Biochemist: The target's only cysteine sits in a loop between two helices, right in the binding site. The target is an HTH domain-containing protein from Halovenus, and the binder is an antibody Fv.

Target: MSEHGRETTYGLEDVTAVFEAREDYAEPLTATEVADELGCSRRTALNKLHDLESETDLTSKTVGARSRVWWIPVHV

Starting design: VH: QVQLQESGPGLVAPSQSLSITCTVSGFSLTSNIVNWVRQPPGKGLEWLGMISQRGITLYNSALKSRLSISKDNSKSQVFLKMNSLHTDDTARYYCARQYSLRFDYWGQGTTVTVSS VL: DIVLTQSPASLSASVGETVTITCRASGNIQKDLAWYQQKQGKSPQLLVYYASNLADGVPSRFSGSGSGTQYSLKINSLQPDDFGSYYCQHLEDPPYTFGGGTKLEIK

Predicted complex (target, then binder):
């Protein structure tokens, strides 16, 4: 059934769930931390994070010379 | 001395629910993903789903409507529940630890037979 | 969903022979592929991860190779203990599906 196809789509909702599993949605996470939680490669997590950022209010910032972190902004 | 051990009901009637417990030792459920895999008699391995360190669950799409995975970190236990059993659900059920893109430790498996 | 196709489904070989089992992915899994051995009545055991890395305690006569969508497990100088079933699995992107398996039998 079509509902099973939608419910079985792995991607952006899985990434969102990683942030929503934290006590603070705004906790900054690296691509490696997201990958570790989903059990996928860092490259896969990074691609999903970029896609999610382009489609939602997920926000990112470069920290230092090589690190990037993402978070879901708190709306206050 | 990482170990996983499955414990299940053995025989279950069709249309009933299956509950299997995976008890782990030698590692923490807050630091590791646990996967469920089954194998019907004489057939191959089928991935059922997983539960992440923080409790995120992913499921095999063909079975998602009937599956539920949960855990109790303090008891070092992971639970698999499957509803609306069919005779085709007869299989050996395994839990396995996922570490660094591989399933490095598996339980012995527990056989579940779905029969009237 | 990435589908893994193993070939052959079954294989007969003699002790001392060299065999190769293949695993083809429906999409690029970028070496995120593991191989497992399962002896009859036993649980699967990890042989290879990341396409070519041997797990601890696995004899060097086992070797994995491949990239992209094409992967192989090679067993040199088959021993009696090597007969059983072999499965590939990808861990690139969930769901973490398995190949259909290859049963390796003694001739």

Structural biologist: Every structure and binding outcome here is computed, and none is measured. HC and LC mark the antibody's heavy and light chains, each numbered sequentially. Residues without either label are the target's.

Biochemist: HC I56 rests against A17, V18, A21 and E37, and the HC Y59 backbone hydrogen-bonds to Y10. What do you predict HC I56->W with HC Y59->D does to target engagement?

Structural biologist: Probably much weaker engagement, so the start remains the working design. No reliable pose emerges. Tryptophan may be too bulky against that helix, though either mutation could be responsible.

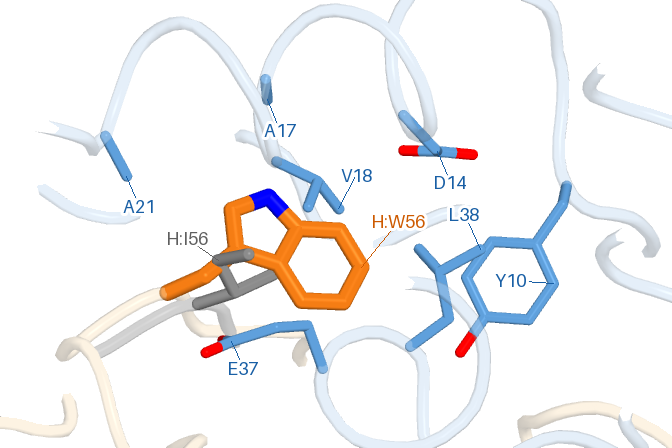
HC I56->W near A17, V18, A21 and E37, with the old side chain gray, the new one orange and target residues blue. These views use one predicted model apiece and draw its polar contacts as dashes; the text follows the consensus of the predictions, so the two can differ.

Biochemist: HC Q53 hydrogen-bonds to the D36 backbone and touches E37, HC L58 meets D14, and LC Q30 hydrogen-bonds to R43. Would I regret ordering HC Q53->P, HC L58->I and LC Q30->Y?

Structural biologist: No, predicted binding improves, and all three carry forward. The proline grazes E37, the isoleucine keeps D14, and the tyrosine lies against R43. Several hydrogen bonds go, but LC E92 pairs backbone to backbone with S41 and LC D93 reaches C40, suggesting a better fit along the loop.

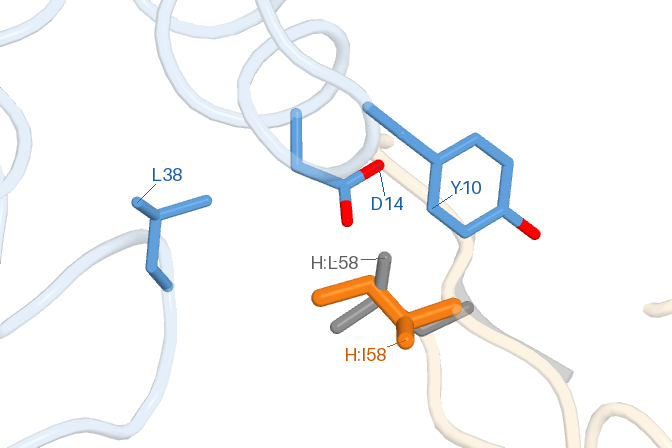
HC L58->I beside Y10, D14 and L38.

Biochemist: HC R54 contacts R22 and E37, HC Q98 grazes G39, and LC I29 has no stable contact. With HC R54->S, HC Q98->W and LC I29->V, is this a stronger or weaker binder?

Structural biologist: A stronger one, by prediction, and it becomes the working design. The serine keeps the backbone hydrogen bond to E37 and adds another, while the tryptophan covers D36 and G39. Removing a positive charge beside R22 plausibly helps, but no mutation is isolated.

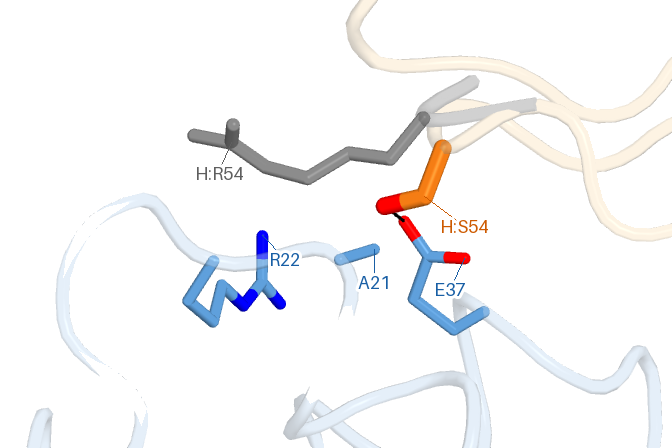
HC R54->S with A21, R22 and E37.

Biochemist: HC S54 bonds to E37, HC W98 covers D36 and G39, and LC Y30 leans on R43. Predict the consequence of HC S54->R, HC W98->Q and LC Y30->G.

Structural biologist: Probably weaker engagement, so none is kept. The arginine returns beside R22, while the glutamine only brushes G39 and the glycine R43. Charge repulsion and lost packing may both contribute.

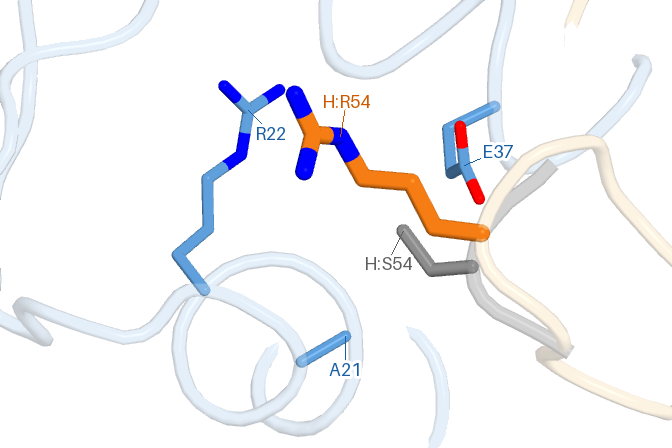
HC S54->R with A21, R22 and E37.

Biochemist: HC W98 sits on D36 and G39, and LC P94 also meets G39. Is HC W98->Q with LC P94->S an order I'd regret?

Structural biologist: Not really; predicted binding is about unchanged, and the working design stays. Both replacements only skim G39, so that packing seems dispensable.

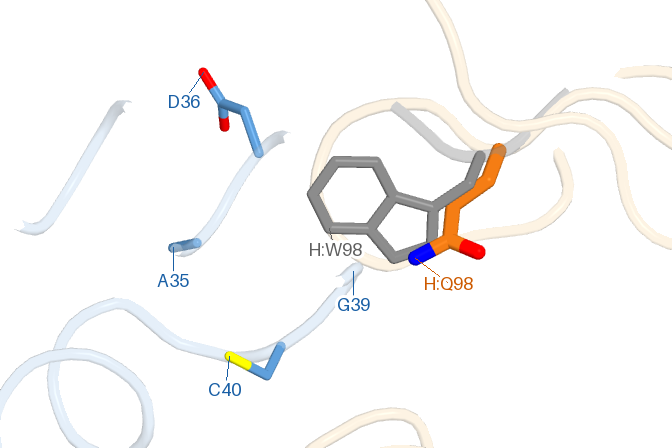
HC W98->Q near A35, D36, G39 and C40.

Biochemist: HC P53 touches E37, HC I56 meets A17, V18 and L38, and LC Y30 contacts R43. Stronger or weaker with HC P53->H, HC I56->L and LC Y30->D?

Structural biologist: Much weaker, as modelled, and not adopted. The histidine hydrogen-bonds to E37 and the aspartate forms a salt bridge with R43, but the pose shifts. The leucine only grazes D14 and L38, and LC E92 loses a hydrogen bond to S41. New polar contacts apparently cannot offset the disturbed fit.

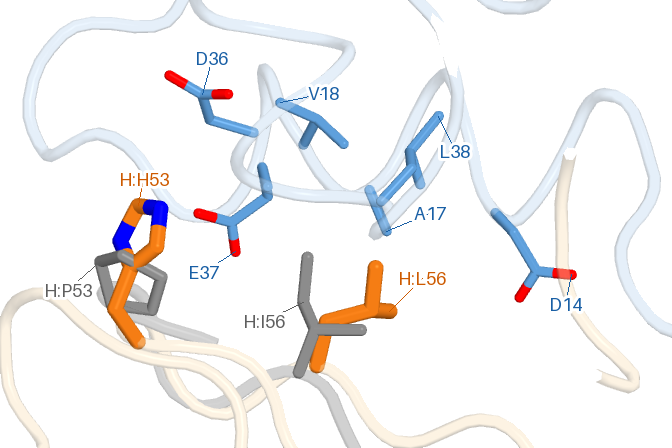
HC I56->L and HC P53->H among A17, V18, E37 and L38.

Biochemist: HC I33 skims D36 through G39, HC I56 covers A17, V18 and L38, and LC Y96 hydrogen-bonds to the G39 backbone. What follows from HC I33->M, HC I56->D and LC Y96->T?

Structural biologist: Probably far weaker engagement, so all are dropped. Without a dependable pose I can only infer a cause, but burying a carboxylate against hydrophobic side chains is usually costly.

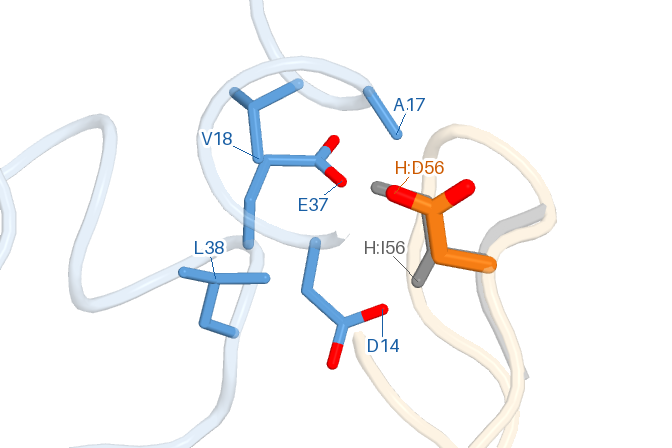
HC I56->D overlaid on the working design's pose, near A17, V18 and L38.

Biochemist: HC S54 bonds to E37 and LC Y30 touches R43. LC E92 hydrogen-bonds to S41 and T44 and pairs its charge with R43. Would I regret HC S54->D, LC Y30->V and LC E92->Y?

Structural biologist: Probably; predicted binding gets much worse, and we keep none. The pose is uncertain. Tyrosine cannot replace the glutamate's salt bridge, and the aspartate may repel E37.

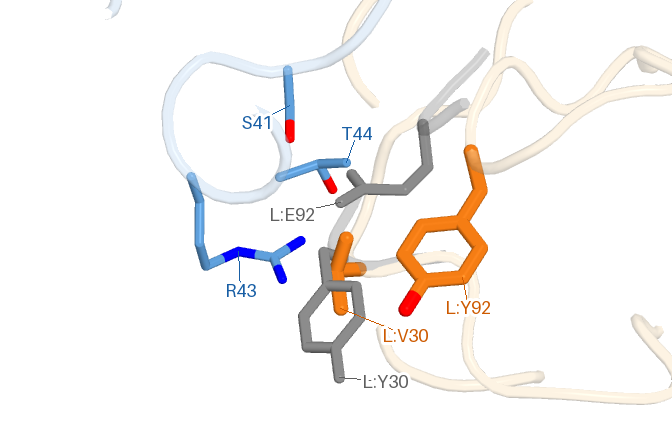
LC E92->Y and LC Y30->V overlaid on the working design's pose, beside S41, R43 and T44.

Biochemist: LC L91 brushes G39 and C40, LC D93 touches C40 and T44 and bridges to K48, and LC Y96 bonds to G39. Do LC L91->F, LC D93->P and LC Y96->F make a stronger or weaker binder?

Structural biologist: A weaker one, by prediction, so the working design stands. LC F91 has no lasting contact, the proline meets Y10 and T44, and LC F96 touches G39 without the hydrogen bond. LC E92 also loses both bonds to S41, so a loosened hold on the loop is a likely cause.

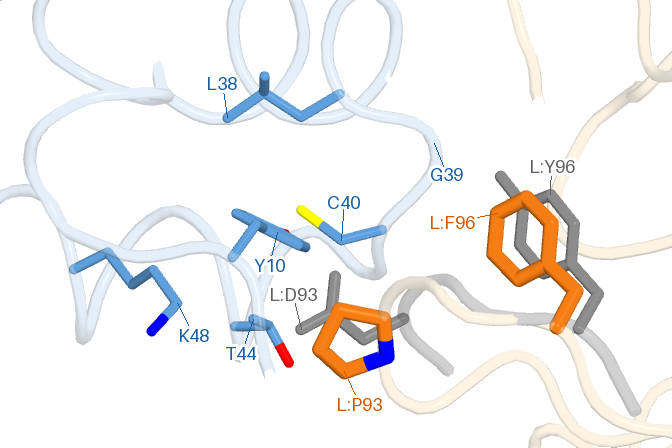
LC D93->P and LC Y96->F with Y10, G39, C40, T44 and K48.

Biochemist: HC P53 rests on E37, and HC S54 hydrogen-bonds to it twice. What is your forecast for HC P53->F with HC S54->K?

Structural biologist: Probably much weaker engagement, and neither stays. The phenylalanine contacts D36 and E37. The lysine touches A21, R22 and E37 but retains only the backbone hydrogen bond. As with arginine, a positive charge near R22 looks unfavorable despite the added packing.

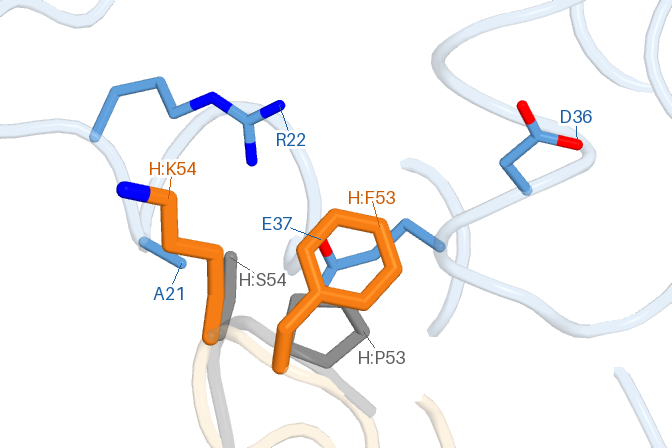
HC S54->K and HC P53->F beside A21, R22, D36 and E37.

Biochemist: HC I33 skims D36 through G39, HC I56 covers A17, V18 and L38, and LC D93 meets C40, T44 and K48. Would I regret ordering HC I33->R, HC I56->F and LC D93->Y?

Structural biologist: Probably; computed binding falls sharply, so they are set aside. No convincing pose appears. Three larger side chains might crowd the interface, but there are no contacts to confirm that.

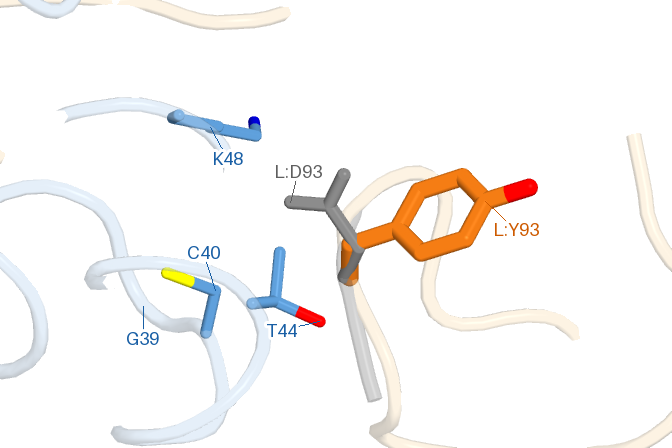
LC D93->Y overlaid on the working design's pose, near C40, T44 and K48.

Biochemist: HC S54 bonds to E37, HC I58 grazes D14 and L38, and LC D32 grazes S41 and R43. Which describes HC S54->A, HC I58->P and LC D32->E together, stronger or weaker?

Structural biologist: Far weaker in the prediction, and not carried forward. The proline meets T9 and Y10, and the glutamate bridges to R43. However, the alanine keeps only the backbone bond to E37, HC S52 loses E37, and HC I56 leaves V18. I suspect those losses outweigh the gains.

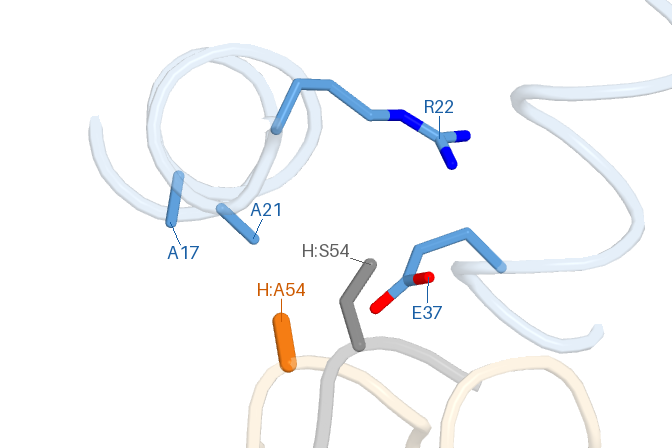
HC S54->A with A17, A21, R22 and E37.

Biochemist: HC I33 lightly touches D36 through G39, HC I58 brushes D14 and L38, and HC W98 covers D36 and G39. Predict engagement after HC I33->V, HC I58->L and HC W98->E.

Structural biologist: Probably far weaker, leaving the working design in place. The pose is unresolved. Since glutamine seems tolerated at HC 98, a negative charge near D36 is a likelier culprit than losing the ring, though the other mutations may matter.

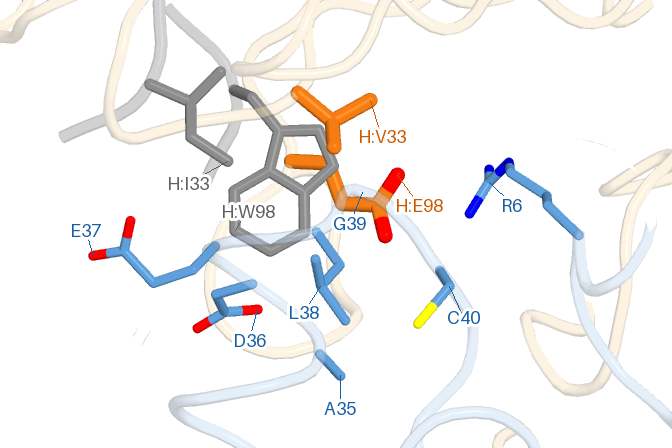
HC W98->E and HC I33->V near D36, E37, L38 and G39.

Biochemist: HC P53 and HC S54 both contact E37, while LC D93 meets C40, T44 and K48. Would HC P53->E, HC S54->A and LC D93->P be a regrettable order?

Structural biologist: Probably; expected binding is much worse, and none is retained. There is no trustworthy pose. An acid beside E37, a missing serine hydroxyl and a backbone constrained by proline could each hurt.

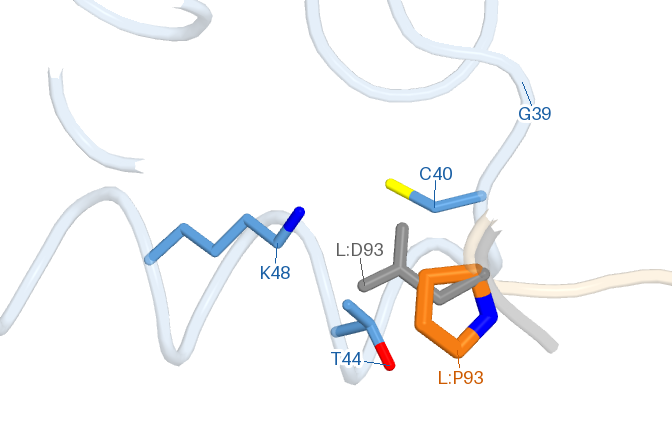
LC D93->P overlaid on the working design's pose, beside C40, T44 and K48.

Biochemist: HC I56 lies against A17, V18 and L38, and LC D32 just reaches S41 and R43. Is the variant with HC I56->V and LC D32->G stronger or weaker?

Structural biologist: Neither; it is predicted to bind about equivalently, so the working design stays. The valine holds A17 and V18, the glycine makes no stable contact, and HC I58 and LC D93 pick up Y10. Valine branches at the beta carbon as isoleucine does, which may preserve the fit.

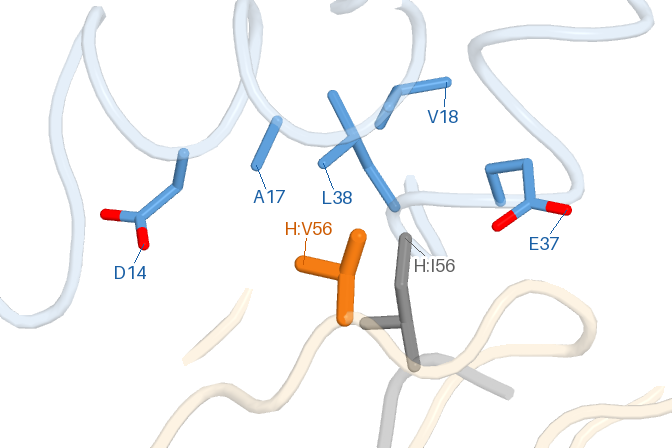
HC I56->V near A17, V18 and L38.

Biochemist: LC D32 brushes S41 and R43, while LC E92 bonds to S41, R43 and T44. What consequence do you expect from LC D32->F with LC E92->A?

Structural biologist: Probably much weaker engagement, so both are dropped. No reliable pose results. Alanine cannot supply the glutamate's side-chain bonds, a plausible cause, although the phenylalanine might also crowd the site.

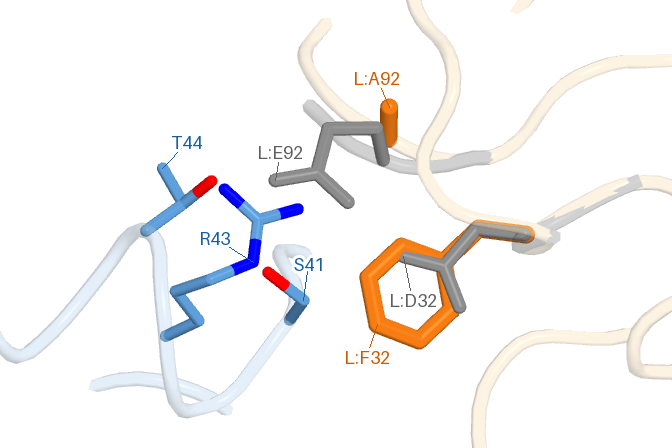
LC E92->A and LC D32->F overlaid on the working design's pose, with S41, R43 and T44.

Biochemist: HC N32 has no lasting target contact, and LC D32 grazes S41 and R43. Would I regret HC N32->H with LC D32->N?

Structural biologist: No, predicted binding improves, and both are kept. The histidine makes no stable contact and the asparagine only brushes S41, so their own contacts don't explain it. Elsewhere, HC W47 gains T9 and HC I58 gains T9 and Y10, while LC D93 loses its salt bridge to K48.

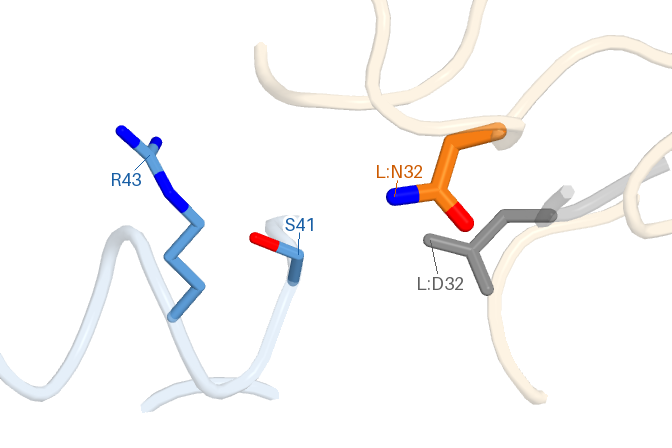
LC D32->N beside S41 and R43.

Biochemist: Which design comes out best overall?

Structural biologist: That one, with a confidently modelled interface and far better predicted binding than the start. Its heavy chain carries HC N32->H, HC Q53->P, HC R54->S, HC L58->I and HC Q98->W, and its light chain LC I29->V, LC Q30->Y and LC D32->N.

Final design: VH: QVQLQESGPGLVAPSQSLSITCTVSGFSLTSHIVNWVRQPPGKGLEWLGMISPSGITIYNSALKSRLSISKDNSKSQVFLKMNSLHTDDTARYYCARWYSLRFDYWGQGTTVTVSS VL: DIVLTQSPASLSASVGETVTITCRASGNVYKNLAWYQQKQGKSPQLLVYYASNLADGVPSRFSGSGSGTQYSLKINSLQPDDFGSYYCQHLEDPPYTFGGGTKLEIK

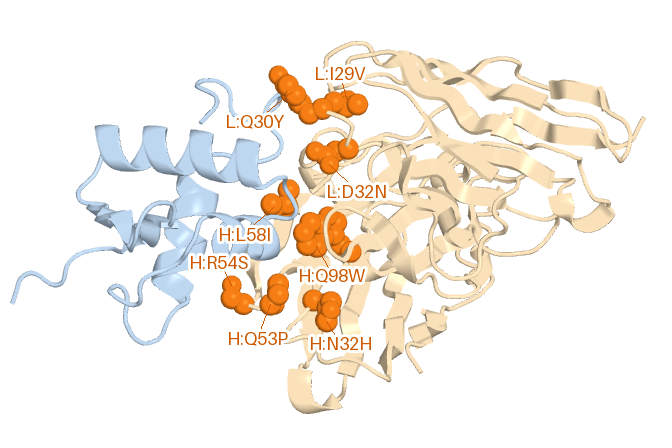
The whole final complex, target pale blue and binder pale orange, with side chains that differ from the start as orange spheres.

Biochemist: So what does this target want from a binder?

Structural biologist: The predictions favor a compact, beta-branched hydrophobic residue at HC 56, isoleucine or valine, against A17 and V18. They favor small hydrogen-bond donors facing E37, as in HC S52 and HC S54, and glutamate at LC 92 to join S41, R43 and T44.

Around the cysteine, they favor LC Y96 bonding to the G39 backbone and LC D93 against C40 and T44, with the K48 salt bridge apparently optional. HC L101 also contacts C40, though no variant tests it. HC I58 against T9 and Y10 and LC Y30 against R43 add packing, while the ring of HC W98 seems replaceable.

Because every variant combines mutations, the cautions are inferences. The predictions argue against aromatics, leucine or aspartate at HC 56, positive charge at HC 54 beside R22, acids facing D36 and E37, proline at LC 93, and giving up LC E92.